The target is the ribonuclease P protein component from Lutibacter.

Target sequence: MRSILGKEEKLKHRKLIEQLFKEGLRINSNGIQLVYLKIQHKGTFPIKVGFSVPKRIMKLAVDRNRLKRRMREVYRKNKHLFYKNISEQYIFMFIYTAKDELKYLEIEELILNLQLKFINKIEENEKKI

Starting nanobody, numbered sequentially along its chain: QLQLQESGPGLVKPSETLSLTCTVSGGSVSASLVLWSWIRQPPGKGLEWIGHILEGGYTGYNPSLKNRVTISVDTSKNQFSLKLSSVTAADTAVYYCARKDYYSGDSYSRGQGTLVTVSS

Structure prediction before any mutation:
């Protein structure tokens, strides 16, 4: 079964991606990094998301595409956990940083750990009242 | 088998800092998806969440205590700690350290607790 995010959930705009890497905050989970930025974007979804596997880590395109699909599927199945806890719009990039090819369940643990860290950071920042 | 043991002084003077350490055995403070937590129970009252720390140093604190609380971890000793500054008699309670697995619902695996009395 193939898991695909809807097109309006995907982060594709070059200027937003550049701004994300310039201004975004970074959270690590020992093999996957999340870069995120609070920014208004068009659409009804709280989060626009992208996935990256650097060539220096995975030389073959087929391997990079397989890992991107695994990260995307994990996010798609768990995106409700990111959505329930935010009141503003964000852009995300998940970046693969592990030296080895991780299995689906290992990627799931790392992305869920990133979700926990993200919510923890957002609650800290949004509790200014 | 996970074991959590609180340690620290049982008596603290008003305006001073309450300092407790939790020693973890049967698991690692660096485990992912774990909220290493401090909770307390004042006499005759319910449990109150103080705060937690995640691997990588990410903390969350009870808003009512936020400006007085510091939670930290020492991975080399497999310990995490609580400091609560400027204590008053209202901070007298049984203090527990606890492990919460993020996806395990509302339950905690907690230590036996240690009574801390704030008294001049």
């Amino acid at each position: 079964m193939r898991s695909i995010l809807g097109k309006e959930e995907k982060l594709k705009h070059r200027k937003l991606i550049e701004q994300l890497f310039k201004e975004g905050l970074r959270i690590n989970s020992n093999g996957i990094q999340l870069v995120y930025l609070k920014i208004q974007h068009k659409g009804t979804f709280p989060i626009k998301v992208g996935f990256s596997v650097p060539k220096r880590i995975m030389k073959l395109a087929v391997d990079r595409n397989r890992l991107k699909r695994r990260m995307r599927e994990v996010y798609r199945k768990n995106k409700h956990l990111f959505y329930k806890n935010i009141s503003e719009q964000y852009i995300f990039m998940f970046i693969y940083t592990a030296k080895d090819e991780l299995k689906y369940l290992e990627i799931e643990e790392l992305i869920l750990n990133l979700q926990l860290k993200f919510i923890n950071k957002i609650e800290e920042n949004e509790k200014k009242i | 088998q996970l074991q959590l043991q609180e340690s620290g002084p049982g008596l603290v003077k008003p305006s001073e800092t309450l300092s407790l350490t939790c020693t973890v055995s049967g698991g690692s403070v660096s485990a992912s998806l774990v909220l290493w937590s401090w909770i307390r129970q004042p006499p005759g009252k319910g449990l109150e969440w103080i705060g937690h720390i995640l691997e990588g140093g990410y903390t969350g604190y009870n808003p009512s205590l936020k400006n007085r609380v510091t939670i930290s971890v020492d991975t080399s000793k497999n310990q995490f700690s609580l400091k609560l500054s400027s204590v008053t008699a209202a901070d007298t309670a049984v203090y527990y350290c606890a492990r919460k697995d993020y996806y395990s619902g509302d339950s905690y695996s907690r230590g036996q607790g240690t009574l801390v009395t704030v008294s001049s």

Every structure and binding effect described here is a computer prediction, and none has been measured.

## Variant 1: Tyr102Phe

Q: In the nanobody's CDR3 loop, Tyr102 hydrogen-bonds to the target's Gln115 and rests against its Leu116. What happens when Tyr102Phe removes the hydroxyl and keeps the ring?

A: The change is computed to be unfavorable, so the starting design stays. The variant has no reliable modelled position on the target, which leaves its contacts unknown. Since only the hydroxyl differs, the bond to Gln115 is a likely part of tyrosine's advantage.

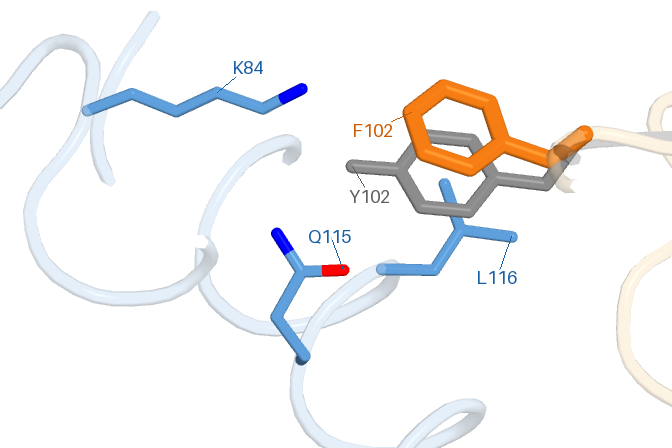
Tyr102Phe is shown with target Lys84, Gln115 and Leu116, with the old side chain in gray, the new one in orange and target residues in blue. These views use one predicted model apiece and draw its polar contacts as dashes; the text goes by what most predictions agree on, which may be fewer bonds.

## Variant 2: Tyr103Asn

Q: Next along CDR3, Tyr103 lies against target Leu81 and Leu112 and also hydrogen-bonds to Gln115. How does Tyr103Asn compare?

A: Asparagine is computed to be unfavorable here and is not kept. No dependable complex emerges. A short amide can still form hydrogen bonds, but it probably cannot cover two leucines the way an aromatic ring does.

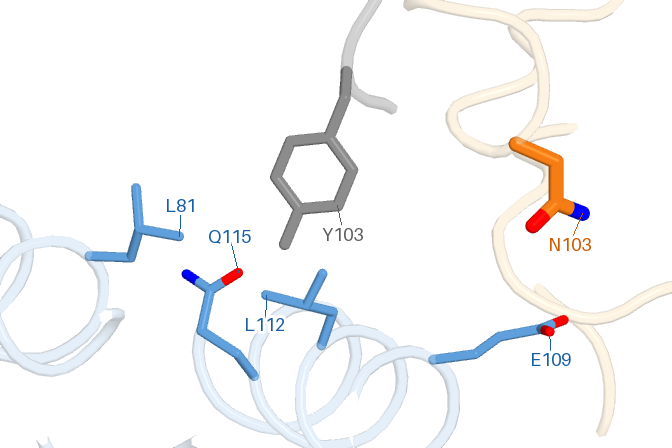
Tyr103Asn is overlaid on the earlier design's pose, beside target Leu81, Leu112 and Gln115.

## Variant 3: Ser32Glu

Q: Ser32, in the binder's CDR1, touches Asn113 on a target helix. What does the longer, negatively charged side chain of Ser32Glu do?

A: Its effect is computed to be unfavorable, and serine remains. The placement of this variant is too uncertain to show new contacts. One possible cause is repulsion from the target's nearby Glu109.

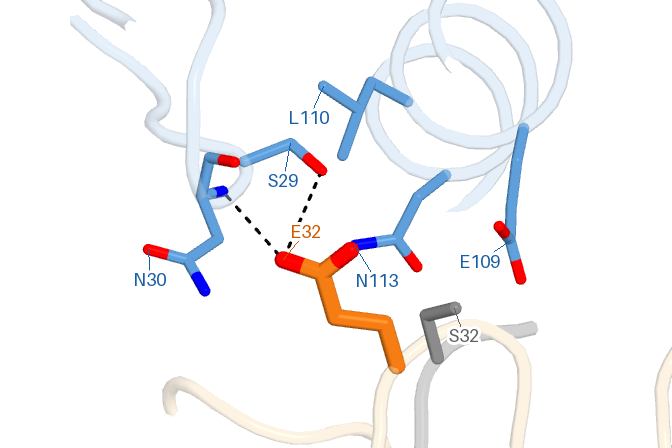
Ser32Glu appears with target Glu109, Leu110 and Asn113.

## Variant 4: Ser32Leu

Q: Ser32Leu puts a hydrophobic side chain in place of the same serine next to target Asn113. How does the design respond?

A: This change is computed to be strongly favorable, and the variant becomes the best design so far. Leu32 keeps the contact with Asn113 and also reaches target Glu109, as does its binder neighbor Leu33. Even polar residues have carbon-rich stems, and leucine probably covers those along this helix better than the small serine can.

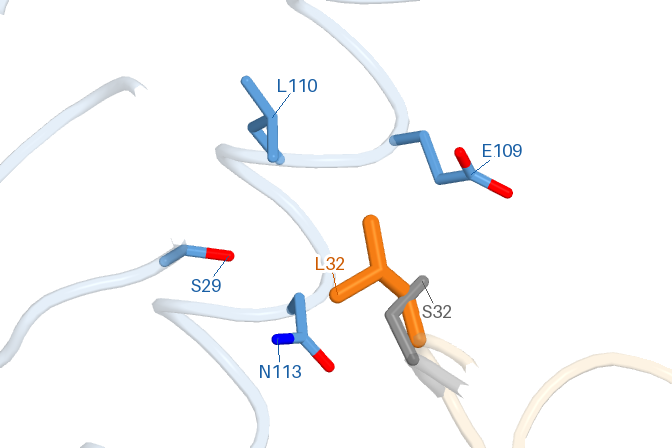
Ser32Leu is drawn alongside target Glu109, Leu110 and Asn113.

## Variant 5: Tyr102Glu

Q: With Leu32 in place, the binder's Tyr102 still leans on target Leu116. What comes of trading its ring for a carboxylate in Tyr102Glu?

A: The trade is computed to be strongly unfavorable, so tyrosine stays. The prediction does not settle on a bound arrangement. Glutamate likely gives up the ring's packing while bringing a charge close to a nonpolar side chain.

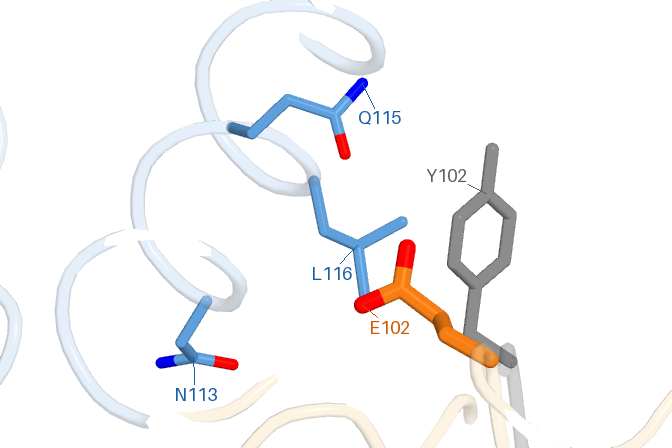
Tyr102Glu is superimposed on the earlier design's pose, with target Asn113, Gln115 and Leu116.

## Variant 6: Thr59Ile

Q: Thr59, in CDR2, hydrogen-bonds through its backbone to target Asn120. Does changing the side chain with Thr59Ile matter?

A: The result is computed to be neutral, and the change is not carried forward. Ile59 makes the same backbone bond, although binder Tyr103 loses its contact with target Leu81. Either residue offers the same main-chain atoms, which may explain the tolerance.

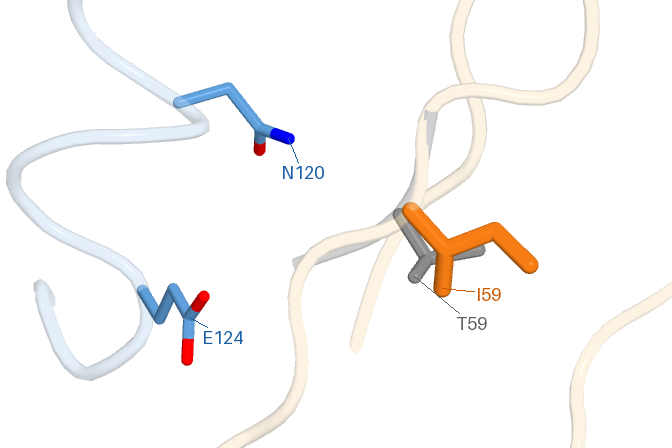
Thr59Ile is shown near target Asn120 and Glu124.

## Variant 7: Leu32Arg

Q: The binder's Leu32 sits against target Glu109 and Asn113. What if Leu32Arg places a positive charge there?

A: Arginine is computed to be strongly unfavorable, and leucine is retained. A salt bridge to Glu109 looks plausible on paper, but there is no trustworthy model of the complex to support one. With both glutamate and arginine faring poorly, this spot seems to reward uncharged packing more than a charge of either sign.

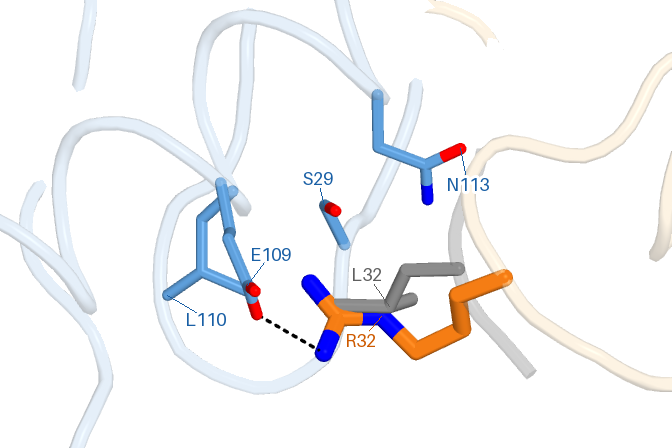
Leu32Arg appears beside target Glu109, Leu110 and Asn113.

## Variant 8: Leu32Tyr

Q: Leu32Tyr offers target Glu109 and Asn113 an aromatic ring in place of the leucine they touch. How do the two compare?

A: They are computed to be about equally favorable, so Leu32 stays. Tyr32 keeps both contacts and adds target Leu110, while binder Leu33 no longer touches Glu109. The gain and loss may cancel, and the result fits a preference for a sizable, uncharged side chain.

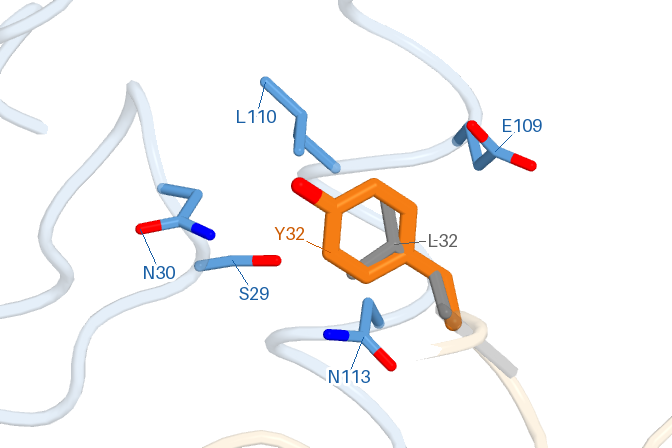
Leu32Tyr is pictured with target Glu109, Leu110 and Asn113.

## Variant 9: His52Gln

Q: His52, in CDR2, forms a hydrogen bond with target Asn120. What is the effect of His52Gln?

A: It is computed to be neutral, and histidine is kept. Gln52 also bonds to Asn120, and binder Leu54 picks up a contact with that same target residue. Glutamine's amide can donate and accept hydrogen bonds much as histidine's ring can, which probably lets it stand in.

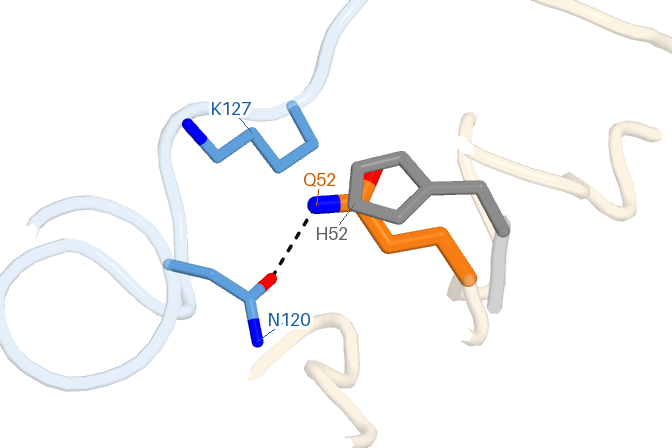
His52Gln is shown with target Asn120 and Lys127.

## Variant 10: Tyr61Phe

Q: Farther along CDR2, Tyr61 has no consistent contact with the target. What follows when Tyr61Phe takes away its hydroxyl?

A: The computed effect is neutral, leaving the best design so far as it is. Phe61 makes no lasting target contact either, so the hydroxyl presumably contributes little to the interface.

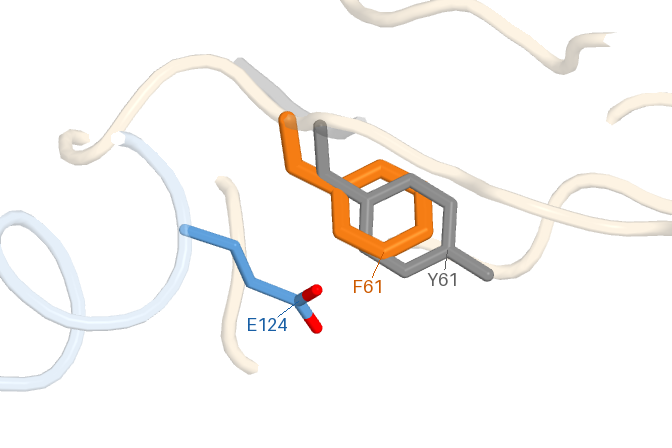
Tyr61Phe is drawn with target Glu124.

## Variant 11: Leu54Tyr

Q: Leu54, also in CDR2, nestles against Leu116 and Lys117 on the target helix. How does the larger side chain of Leu54Tyr fare?

A: The variant is computed to be strongly unfavorable and is set aside. It cannot be placed on the target with confidence. A reasonable guess is that the long, rigid ring does not fit the space that leucine occupies.

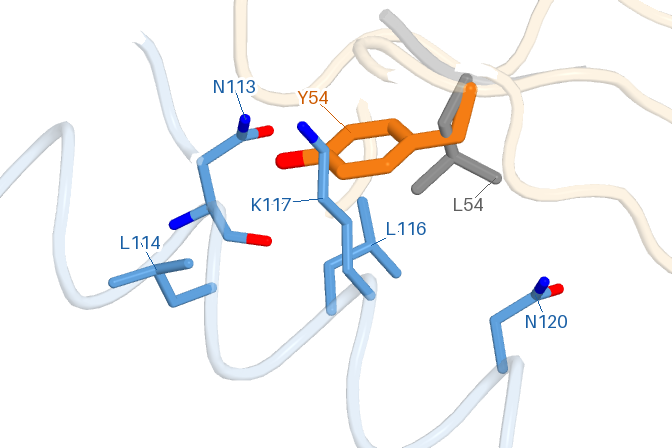
Leu54Tyr is laid over the earlier design's pose, near target Leu116, Lys117 and Asn120.

## Variant 12: Ser104Gly

Q: Ser104 follows the two CDR3 tyrosines and makes no persistent target contact. What does removing its side chain with Ser104Gly do?

A: Glycine is computed to be favorable, and it joins Leu32 in the best design so far. Gly104 has no regular partner on the target either. Elsewhere, binder Leu33 loses its contact with target Glu109, and binder Tyr103 loses a hydrogen bond to the backbone of target Leu112. These contacts do not explain the gain. Glycine may let the loop adopt a more comfortable shape, but that is speculation.

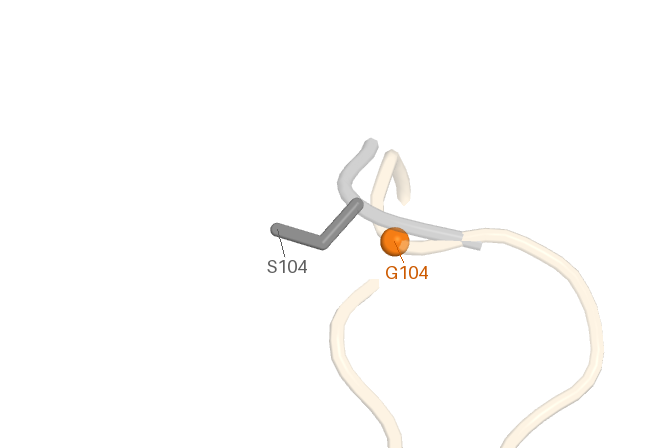
Ser104Gly is shown with no target residue close enough to draw.

## Variant 13: Leu54Tyr with Gly104

Q: In the design carrying Gly104, binder Leu54 touches target Leu116, Lys117 and Asn120. How does Leu54Tyr behave in this setting?

A: Once again it is computed to be strongly unfavorable, and it is dropped. As before, no convincing bound structure appears. The same result in both backgrounds suggests a local problem with tyrosine, perhaps crowding against the helix.

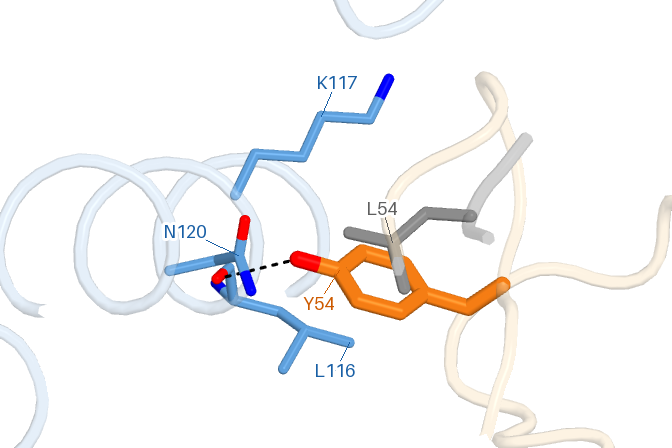
Leu54Tyr appears with target Leu116, Lys117 and Asn120.

## Variant 14: Leu54Ile

Q: Leu54Ile keeps the size of the side chain that meets target Leu116, Lys117 and Asn120, but moves its branch closer to the backbone. Does that make a difference?

A: The change is computed to be favorable and enters the best design so far. Ile54 touches the same target residues, and binder Tyr102 gains packing against target Gln115. Isoleucine's shape probably fits this stretch of helix more snugly, without the bulk of tyrosine.

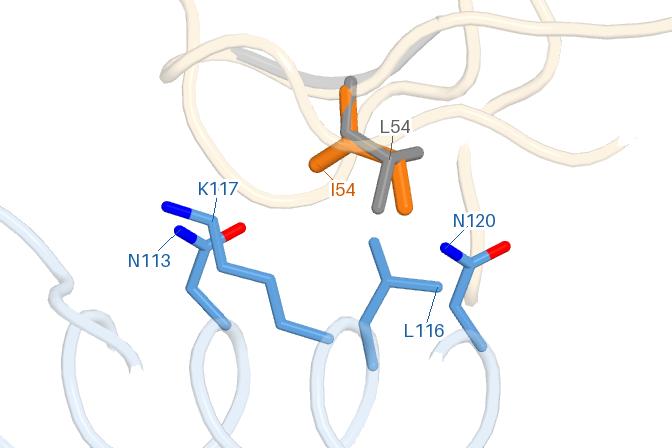
Leu54Ile is pictured beside target Leu116, Lys117 and Asn120.

## Variant 15: Thr59Ile with Ile54 and Gly104

Q: Binder Thr59 still makes its backbone hydrogen bond to target Asn120. What does Thr59Ile do now that Ile54 and Gly104 are present?

A: Here too the outcome is computed to be neutral, so threonine remains. The bond persists with Ile59, supporting the idea that this position works mainly through its backbone.

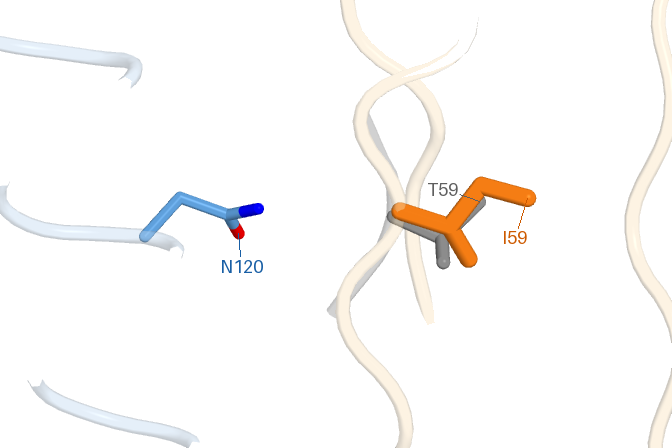
Thr59Ile is drawn next to target Asn120.

## Variant 16: Glu55Gln

Q: Glu55, in CDR2, hydrogen-bonds to target Asn113 and engages target Lys117 through both a salt bridge and a backbone hydrogen bond. What happens when Glu55Gln keeps the shape and removes the charge?

A: Losing the charge is computed to be unfavorable, and glutamate stays. Gln55 preserves the bond to Asn113 and the backbone bond, but an ordinary hydrogen bond to Lys117 replaces the salt bridge. The charge pairing is therefore the likely source of glutamate's advantage.

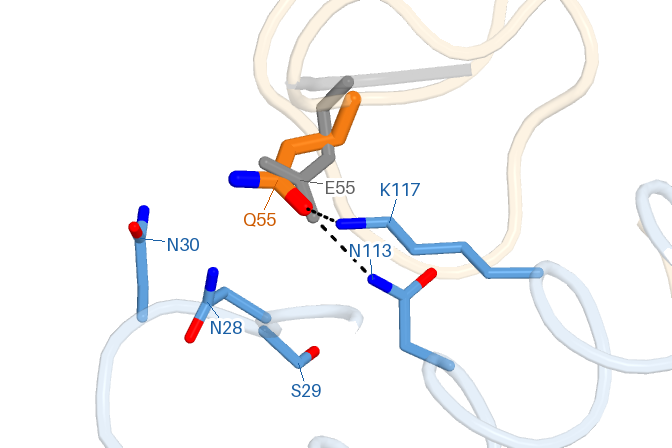
Glu55Gln is shown with target Asn28, Asn113 and Lys117.

## Variant 17: Tyr58Glu

Q: Tyr58, in CDR2, spans a target strand and helix, touching Ile27 and Lys117 and hydrogen-bonding to the backbone of Asn28. What is the result of Tyr58Glu?

A: The swap is computed to be neutral and is not adopted. Glu58 gives up the contacts with Ile27 and Asn28, but still lies against Lys117 and now forms a salt bridge with it. The new charge pair may make up for what is lost on the strand.

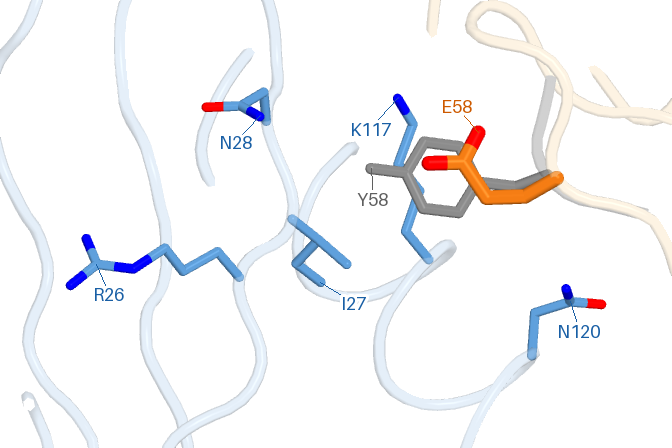
Tyr58Glu appears with target Ile27, Asn28 and Lys117.

## The final design

The best design overall is variant 14, which carries Ser32Leu, Leu54Ile and Ser104Gly. It is computed to be far more favorable than the start, and its interface is predicted with confidence.

Final sequence: QLQLQESGPGLVKPSETLSLTCTVSGGSVSALLVLWSWIRQPPGKGLEWIGHIIEGGYTGYNPSLKNRVTISVDTSKNQFSLKLSSVTAADTAVYYCARKDYYGGDSYSRGQGTLVTVSS

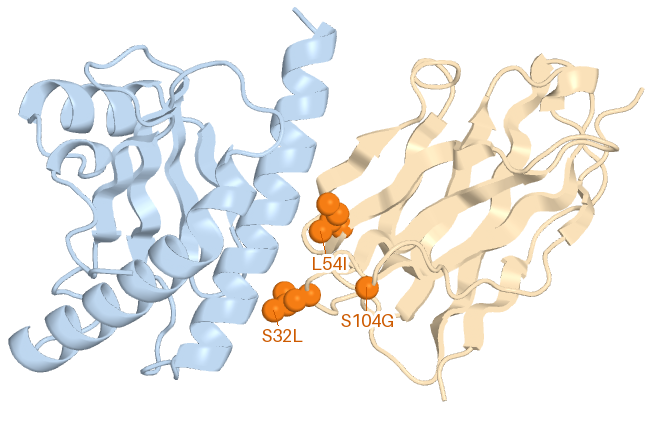
The final complex is shown with the target in pale blue, the binder in pale orange and the side chains that differ from the start as orange spheres.

## What this target wants

The predictions favor a binder that covers the target helix from Glu109 to Asn120, combining hydrophobic packing with well-placed polar groups. In CDR1, that means a sizable, uncharged residue at position 32, either leucine or tyrosine, against target Glu109 and Asn113. Binder Leu33 and Leu35 extend the modelled packing to target Leu112 and Leu116, respectively, though no variant tests them.

In CDR2, the predictions prefer isoleucine at position 54 and a negative charge at 55 to pair with target Lys117. Histidine or glutamine at 52 can bond to target Asn120, as can the backbone of threonine or isoleucine at 59. Position 58 accepts tyrosine or glutamate, and 61 accepts tyrosine or phenylalanine.

In CDR3, they favor tyrosines at 102 and 103, which together cover target Leu81, Leu112 and Leu116 and hydrogen-bond to Gln115. Glycine is preferred to serine at 104, for reasons the contacts do not reveal.

The binder changes that the predictions argue against are a charged residue at 32, a bulky tyrosine at 54, loss of the charge at 55, and replacement of the CDR3 tyrosines, even by something as similar as phenylalanine at 102.